The problem at this site is one of mixed chemistry: a binder has to cover an aromatic and aliphatic patch while also satisfying the polar and charged groups around it. The target is aspartate 1-decarboxylase from Actinomycetota, an enzyme that makes beta-alanine from aspartate. The binder is a nanobody, a single antibody domain that reaches its target mainly through three loops, CDR1 to CDR3. The structures and the binding outcomes below are all computed, not measured, so every effect is a prediction read from models.

Target sequence: MRRYVRAKIHGLRVTQSALRYHGSVGVDEELLKAADIDHFEQVDVVNLNTGDRWQTYAIPAGKGQFCLNGGSARLGCVGDECLIIVYGYSERFEGARVLMLGAENEVIDSFDYKDGVPGHKS
Starting nanobody: QVQLQESGGGLVQAGESLRLSCAASGGTEGLEAMGWFRQAPGKEREFVASIYLEDGTTYAMDFVKGRFTISRDNSKNTLYLQMNSLKPEDTAVYYCAAIELSERGSYGEPLHYWGQGTQVTVSS

Predicted starting complex, target first:
């Protein structure tokens, strides 16, 4: 089994930091559904403003929300732009779902990479 | 270390109710959330509902909203799923799950714990 990227969410804007929770990231539940990210699924988060990258798990949040919880709250501020990357295990690359977000965390474009060839549309 | 034991499954008729229980033991102080998943024959496992242990916030998927209620007892070591107005499509093995981070701070992989599952069968 090999580890391949399965989903990416680009342009996530941090809307809340909540240090008092144990680590997680809260993500608009419609974004999780659109990216096929399950509740409790492990995600990698990259903060493009700071360069930090960490692992945590995803939980649903309200519409337009992206919340850094617990230890994740130390890795970004409200307004920072982040990327979420999710990996899967398979014998070969089976494609990846990509979401591109606008300024209010709404989906403005989405596409799939196919057969190991990254592209704007499949 | 953390062990989850489900109970309360069984055979019921459509429209009836069941209450599932999940007892957690074995170093549960680090758990952040618990939840229920289910797997119907020939389908992938799907998330049903969850509860945060810190503040008690709950979430349930739309396909069970209004029918299923997730809760926990005062000890925070027993998770419940009250399943009302059961339908044949609710037939599945129901799994209890729990999550904690394996490392301090933001750099830990999540640790997932699973029960063995309890069968719920709803006849029409």
């Amino acid at each position: 089994m090999r580890r391949y990227v399965r989903a990416k969410i680009h342009g996530l804007r941090v809307t809340q930091s909540a240090l008092r929770y144990h680590g997680s990231v809260g993500v608009d539940e419609e974004l999780l559904k659109a990216a096929d990210i399950d509740h409790f699924e492990q995600v990698d988060v990259v903060n493009l403003n700071t360069g930090d990258r960490w692992q945590t798990y995803a939980i649903p949040a309200g519409k337009g929300q992206f919340c850094l919880n617990g230890g994740s709250a130390r890795l970004g501020c409200v307004g920072d732009e982040c990327l979420i990357i999710v990996y899967g295990y398979s014998e070969r690359f089976e494609g990846a779902r990509v979401l591109m977000l606008g300024a209010e965390n709404e989906v403005i474009d989405s596409f799939d990479y196919k057969d190991g060839v990254p592209g704007h549309k499949s | 270390q953390v062990q989850l034991q489900e109970s309360g499954g069984g055979l019921v008729q459509a429209g009836e109710s069941l209450r599932l229980s999940c007892a957690a033991s074995g170093g549960t102080e680090g758990l952040e959330a618990m939840g229920w998943f289910r797997q119907a024959p020939g389908k992938e496992r799907e998330f049903v509902a969850s509860i945060y242990l810190e503040d008690g916030t709950t979430y349930a998927m739309d396909f069970v909203k209004g029918r299923f209620t997730i809760s926990r007892d005062n000890s925070k070591n027993t998770l419940y799923l009250q399943m009302n107005s059961l339908k044949p499509e609710d037939t599945a093995v129901y799994y209890c799950a729990a999550i904690e981070l394996s490392e301090r701070g933001s750099y830990g992989e999540p640790l997932h714990y699973w029960g063995q599952g309890t069968q719920v069968t709803v006849s029409s």

Residues are numbered sequentially along each chain. On the target, Phe40, Trp54, Tyr57, Ile59 and Pro60 offer hydrophobic surface, His22 and Tyr21 add aromatic rings with polar atoms, and Glu29, Lys33 and Asp38 carry charge. Gly23, Gly70 and Gly71 expose backbone that can hydrogen-bond. In the starting model, the binder's Ala33, Phe37, Ser50 and Ile99 gather around the target's Phe40, while its CDR3 runs past Tyr57, Trp54 and Gly71.

The first candidate carries E32R, in CDR1. In the starting design, Glu32 hydrogen-bonds to the target's His22 and to the backbone of Gly23, and packs against His22 and Tyr57. Here E32R is predicted to lower binding, and the starting design remains the running best. The model finds no reliable placement for Arg32, so its contacts cannot be read. A likely reason is that the edit removes the carboxylate that makes both hydrogen bonds and puts a positive charge in its place.

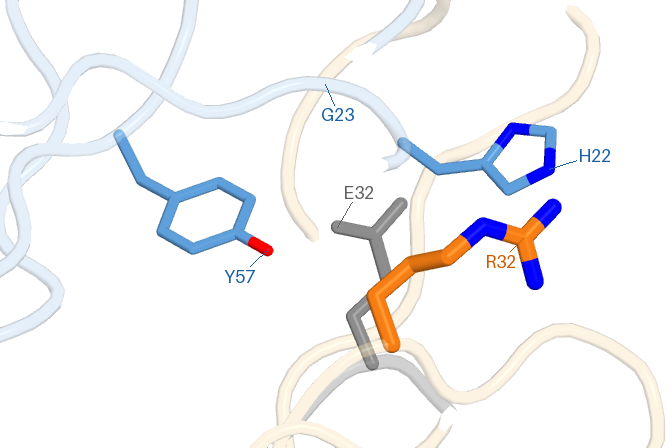
E32R in CDR1, with the old side chain gray, the new one orange and the target's His22, Gly23 and Tyr57 blue. Throughout, dashed lines are the polar contacts of just the one model drawn; the text counts only contacts that most of the models share.

The next candidate combines D55Y in CDR2 with G108N in CDR3. Asp55 hydrogen-bonds to the target's Tyr21 and packs against it, while Gly108 lies at the margin of Gln55 and Thr56. Once D55Y and G108N are introduced together, the predicted interaction weakens, and the running best is unchanged. Neither new side chain is placed with confidence. Losing the small acid beside Tyr21 may contribute, but the two edits are not separated, so neither can be blamed.

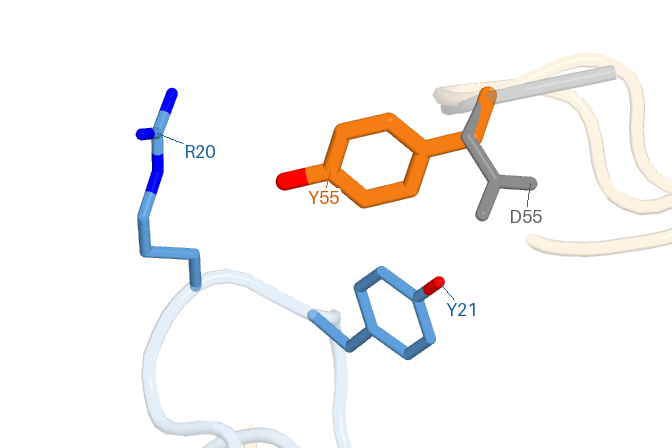
D55Y, with the variant laid onto the earlier design's pose, beside the target's Arg20 and Tyr21.

Y107T comes next, in CDR3, where Tyr107 packs on the target's Trp54. So, with the Y107T variant set against the running best, the variant is predicted to bind tighter, and it becomes the new running best. Thr107 still packs on Trp54 and now also meets Gly71. Nearby, the backbones of the binder's Gly105 and Gly108 hydrogen-bond with the backbones of the target's Gly71 and Gln55, and the binder's Glu109 packs on Gln55. In exchange, Glu32 loses its hydrogen bond to His22, though it now bonds to Tyr57, and Pro110 loses Thr56. The smaller side chain probably lets the loop sit closer to the target.

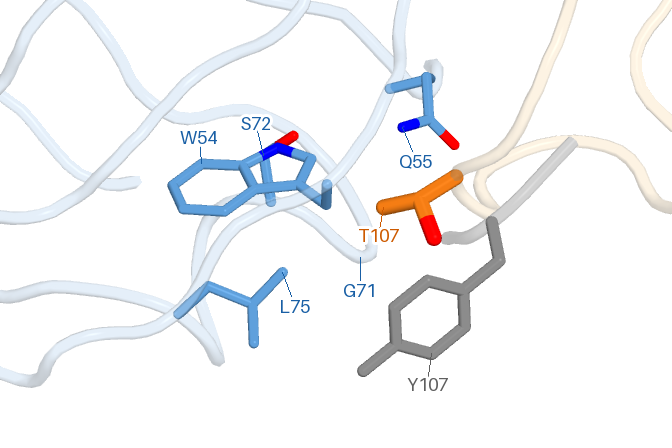
Y107T, with the old binder laid onto the new pose, near the target's Trp54, Gln55, Gly71, Ser72 and Leu75.

G108F places a large aromatic ring at a glycine in the same loop. In the running best, Gly108 contributes through its backbone, which hydrogen-bonds with the backbone of the target's Gln55. The entry for the G108F variant reads as a severely impaired binder by prediction, and the edit is not kept. No dependable pose emerges for Phe108. The likeliest explanation is bulk, since a position this close to the target's backbone has little space for a large ring.

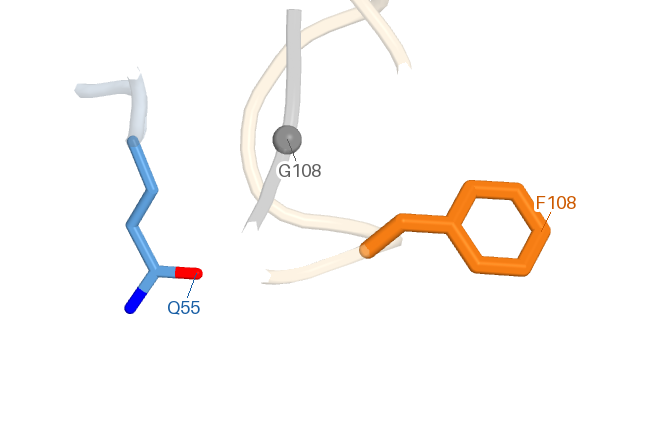
G108F in CDR3, shown with the target's Gln55.

T107D returns to the position beside Trp54 and Gly71, where Thr107 packs on both. Here T107D is predicted to lower binding by a wide margin, and Thr107 stays. The model does not settle on a position for Asp107. A negative charge is plausibly costly against a surface made of an aromatic ring and a glycine, where no positive partner appears among the contacts.

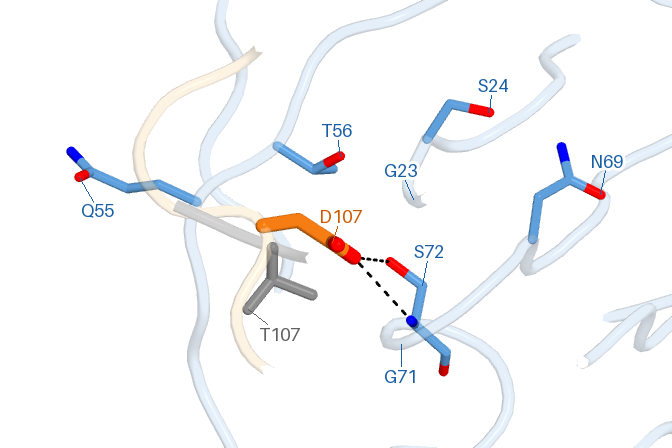
T107D in CDR3, with the target's Gly23, Ser24, Gln55, Thr56, Asn69, Gly71 and Ser72.

Another candidate pairs Y59H in CDR2 with G108T in CDR3. The binder's Tyr59 hydrogen-bonds to the target's Glu29 and packs on Glu29 and Pro60, while Gly108 holds its backbone bond with Gln55. Once Y59H and G108T are introduced, the interaction is predicted to weaken, and the running best stands. His59 keeps Pro60 but loses Glu29, and Thr108 grazes Gln55 and Thr56 without the backbone bond. Gly105's bond with Gly71 also disappears, as do Glu32's bond to Tyr57 and Thr107's packing on Trp54; the binder's Tyr52 gains a hydrogen bond to Tyr57. The lost contacts fit the result, but the share owed to each edit is unknown.

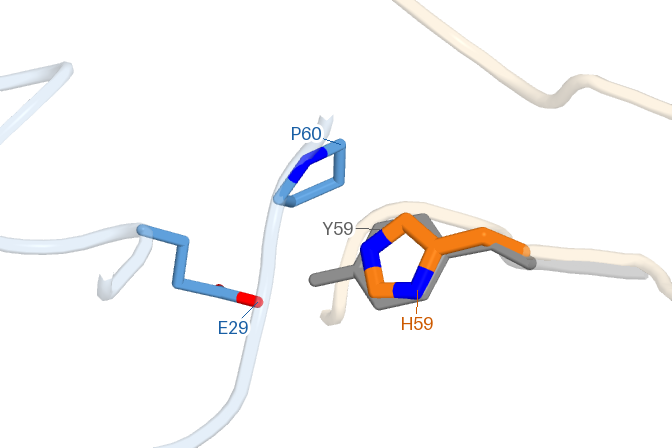
Y59H in CDR2, with the target's Glu29 and Pro60.

T107S and P110G are tried together, both in CDR3. Thr107 packs on Trp54 and Gly71, and Pro110 packs on the target's Gln42 and Tyr57. So, for the variant with T107S and P110G versus the running best, the prediction is that the variant binds far weaker, and neither edit is carried forward. Both new residues lack a trustworthy placement. Replacing proline with glycine removes a hydrophobic side chain and makes the loop more flexible, which may matter here, but the pairing leaves the effect of T107S open.

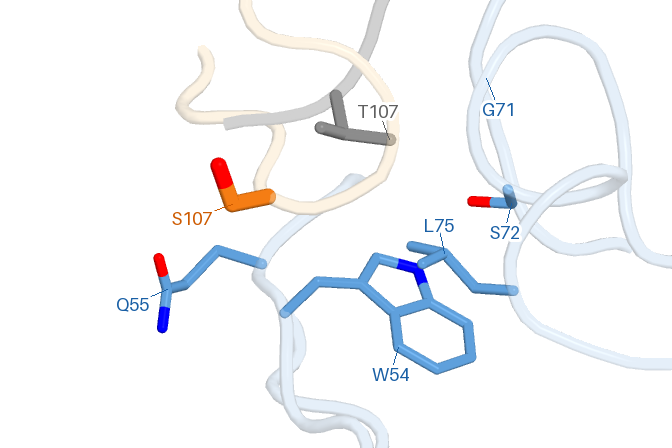
T107S, with the variant laid onto the earlier design's pose, near the target's Trp54, Gln55, Gly71, Ser72 and Leu75.

E32I tests an uncharged, greasy side chain in CDR1. In the running best, Glu32 hydrogen-bonds to the backbone of Gly23 and to Tyr57, and packs on Tyr57. The entry for E32I describes a strongly impaired binder, again as a prediction, and Glu32 is retained. Ile32 has no clear modelled position. Isoleucine cannot form the hydrogen bonds that glutamate makes, and that loss probably outweighs any affinity it has for the tyrosine ring.

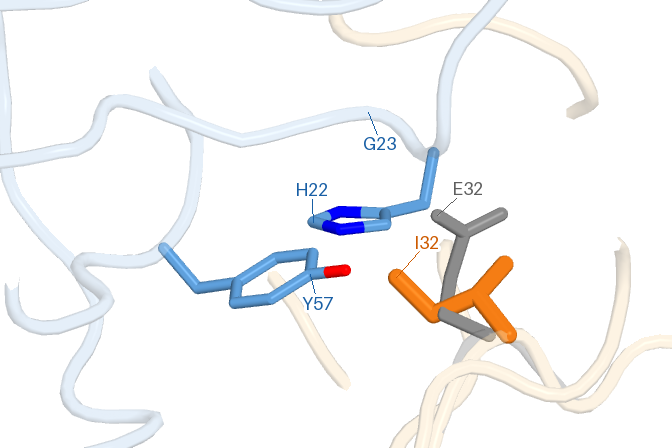
E32I in CDR1, with the variant laid onto the earlier design's pose, beside the target's His22, Gly23 and Tyr57.

I99V and E100G arrive as a pair at the start of CDR3. Ile99 packs on the target's Phe40 and Tyr57, whereas Glu100 has no lasting contact with the target. Here I99V with E100G is predicted to raise binding, and both edits enter the running best. Val99 touches the same two residues as before, Gly100 still touches nothing, and Pro110 regains its packing on Thr56. These contacts hardly account for the gain, and the pair does not show which edit matters.

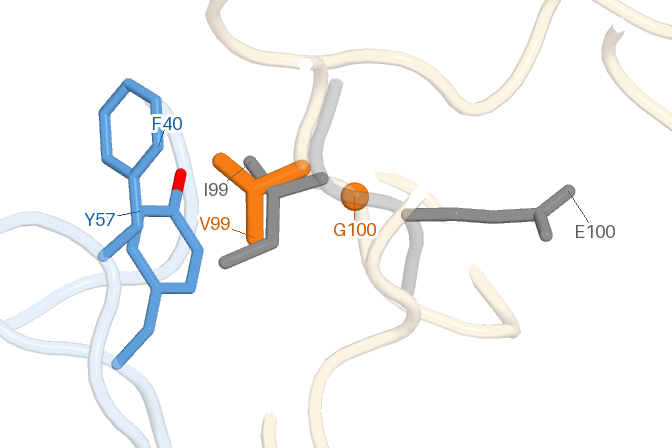
I99V and E100G in CDR3, with the target's Phe40 and Tyr57.

T57D lies in CDR2, where the binder's Thr57 just brushes the target's Tyr21. Once T57D is introduced, the interaction is predicted to persist essentially unaltered, and the running best keeps its threonine. Asp57 has no steady contact, and neighbouring Asp55 loses its hydrogen bond to Tyr21. The likely reading is that this position sits too far out on the rim to influence binding much.

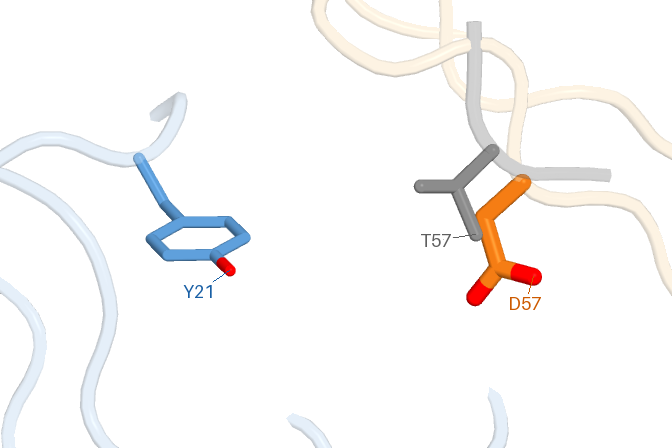
T57D in CDR2, with the target's Tyr21.

Y52F, also in CDR2, removes one hydroxyl group. The binder's Tyr52 packs on the target's His22 and Ile59. So, the Y52F variant versus the running best: the two are predicted to bind about the same, and the edit is not adopted. Phe52 keeps both contacts and adds Tyr57, while Asp55 again loses its bond to Tyr21. The aromatic ring, retained in both versions, probably supplies most of what this position offers.

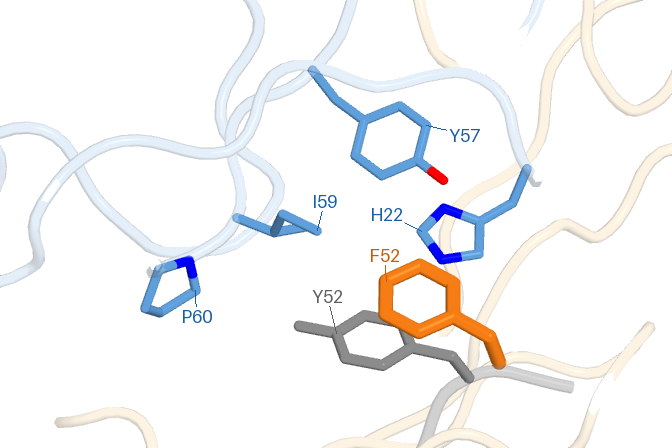
Y52F in CDR2, with the target's His22, Tyr57, Ile59 and Pro60.

G35L adds a branched hydrophobic side chain at the end of CDR1, where Gly35 has only marginal contact with Phe40. The entry for G35L is that of a much impaired binder, as modelled, and glycine stays. Leu35 does pack on Phe40 and Pro60, yet the whole pose shifts. Ala33 leaves Phe40, Glu32 leaves the Tyr57 ring and bonds to Ser24, and the binder's Phe47 trades His39 for Glu29 and Pro60. The added bulk probably displaces the binder from a better fit.

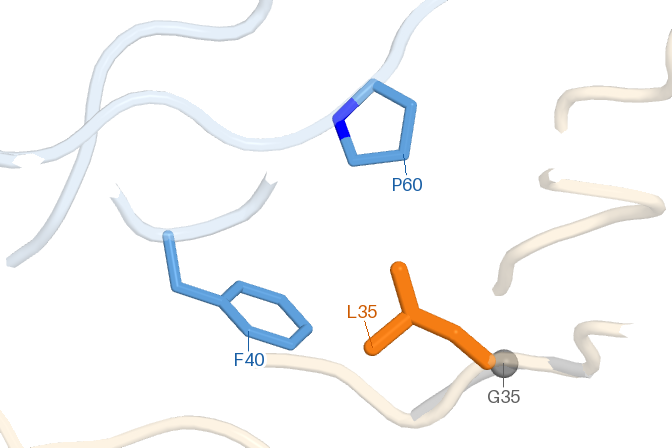
G35L in CDR1, with the old binder laid onto the new pose, near the target's Phe40 and Pro60.

G105F replaces another CDR3 glycine, one whose backbone hydrogen-bonds with that of the target's Gly71. Here G105F is predicted to keep binding roughly steady, and the running best does not change. The backbone bond is gone, but Phe105 packs on His22. One contact may simply compensate for the other, with an aromatic ring suiting the histidine.

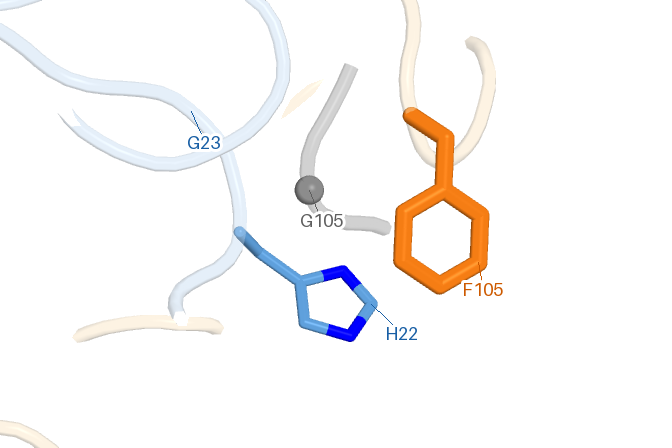
G105F in CDR3, with the target's His22 and Gly23.

L101F enlarges a hydrophobic residue in the middle of the interface, where Leu101 packs on the target's Gly23 and Tyr57. Once L101F is introduced, the interaction is expected to continue at about the same strength, and leucine remains. Phe101 holds both contacts and reaches Thr56 as well. Both side chains are hydrophobic and large enough to cover Tyr57, which may be why the exchange is neutral.

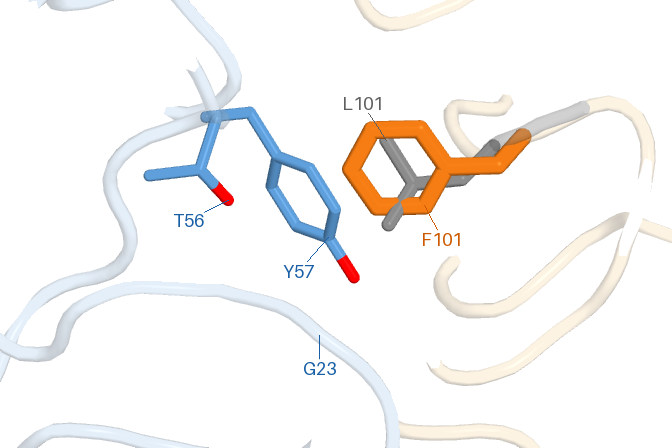
L101F in CDR3, with the target's Gly23, Thr56 and Tyr57.

S102R changes the next residue along. Ser102 has no steady contact with the target. So, when the S102R variant is compared with the running best, the variant is predicted to bind tighter, and it takes over as the running best. Arg102 makes no steady contact either, so the modelled interface offers no explanation for the improvement.

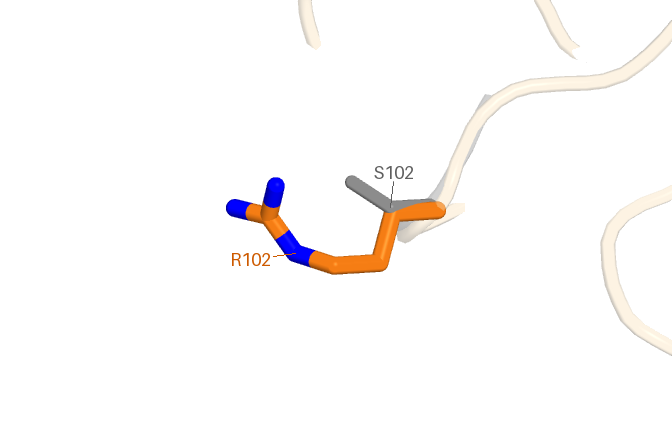
S102R in CDR3, with no target residue close enough to be drawn.

L101P goes back to the leucine that packs on Gly23 and Tyr57. The entry for L101P is a severely impaired binder by prediction, and Leu101 is kept. Pro101 cannot be placed with confidence. Proline is smaller than leucine and stiffens the backbone, so it probably disturbs both the packing and the shape of the loop.

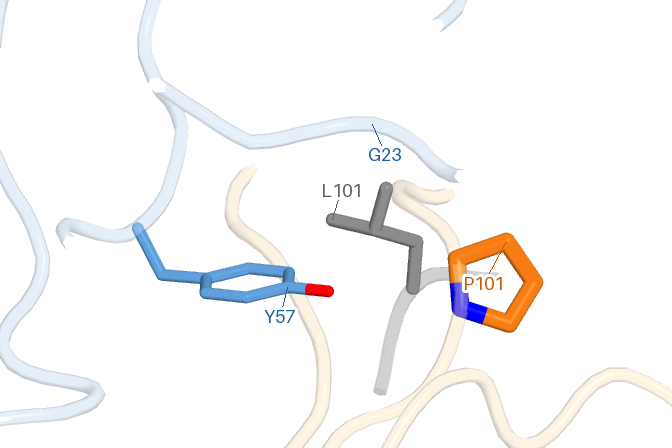
L101P in CDR3, with the target's Gly23 and Tyr57.

The overall best is therefore the candidate that carries Y107T, I99V, E100G and S102R.

Final design: QVQLQESGGGLVQAGESLRLSCAASGGTEGLEAMGWFRQAPGKEREFVASIYLEDGTTYAMDFVKGRFTISRDNSKNTLYLQMNSLKPEDTAVYYCAAVGLRERGSTGEPLHYWGQGTQVTVSS

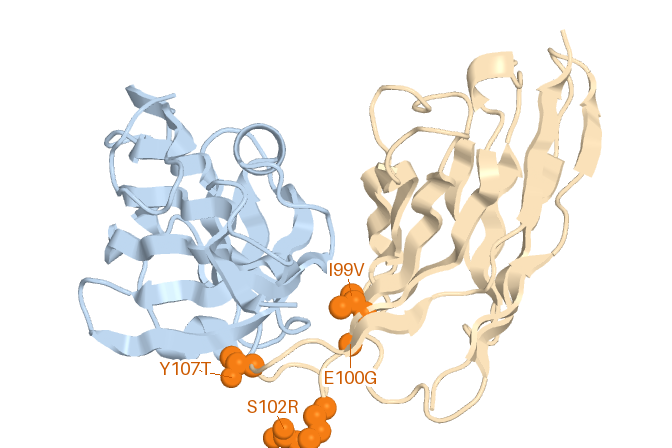
The whole final complex, with the target pale blue, the binder pale orange and the side chains that differ from the start as orange spheres.

It is predicted to bind far better than the starting design, though its modelled interface earns only moderate confidence.

For this target, the predictions favor a glutamate at binder position 32, where both a positive and a greasy replacement fare worse beside His22, Gly23 and Tyr57. Position 101 wants a sizeable, flexible hydrophobic side chain against Tyr57; leucine and phenylalanine serve equally, and proline should be avoided. Position 107 favors threonine over tyrosine beside Trp54 and Gly71, and aspartate is to be avoided; serine remains unresolved. Glycine is favored at 35 and 108, where phenylalanine at 108 and leucine at 35 are costly, whereas 105 tolerates an aromatic ring. Position 52 needs an aromatic ring but apparently not its hydroxyl. Valine at 99 keeps the hydrophobic contact with Phe40 and Tyr57, though its benefit cannot be separated from that of glycine at 100. Asp55, Tyr59 and Pro110 make sensible contacts, but they were changed only alongside other residues, so their individual worth is unsettled. Arginine at 102 is favored for reasons the contacts do not reveal.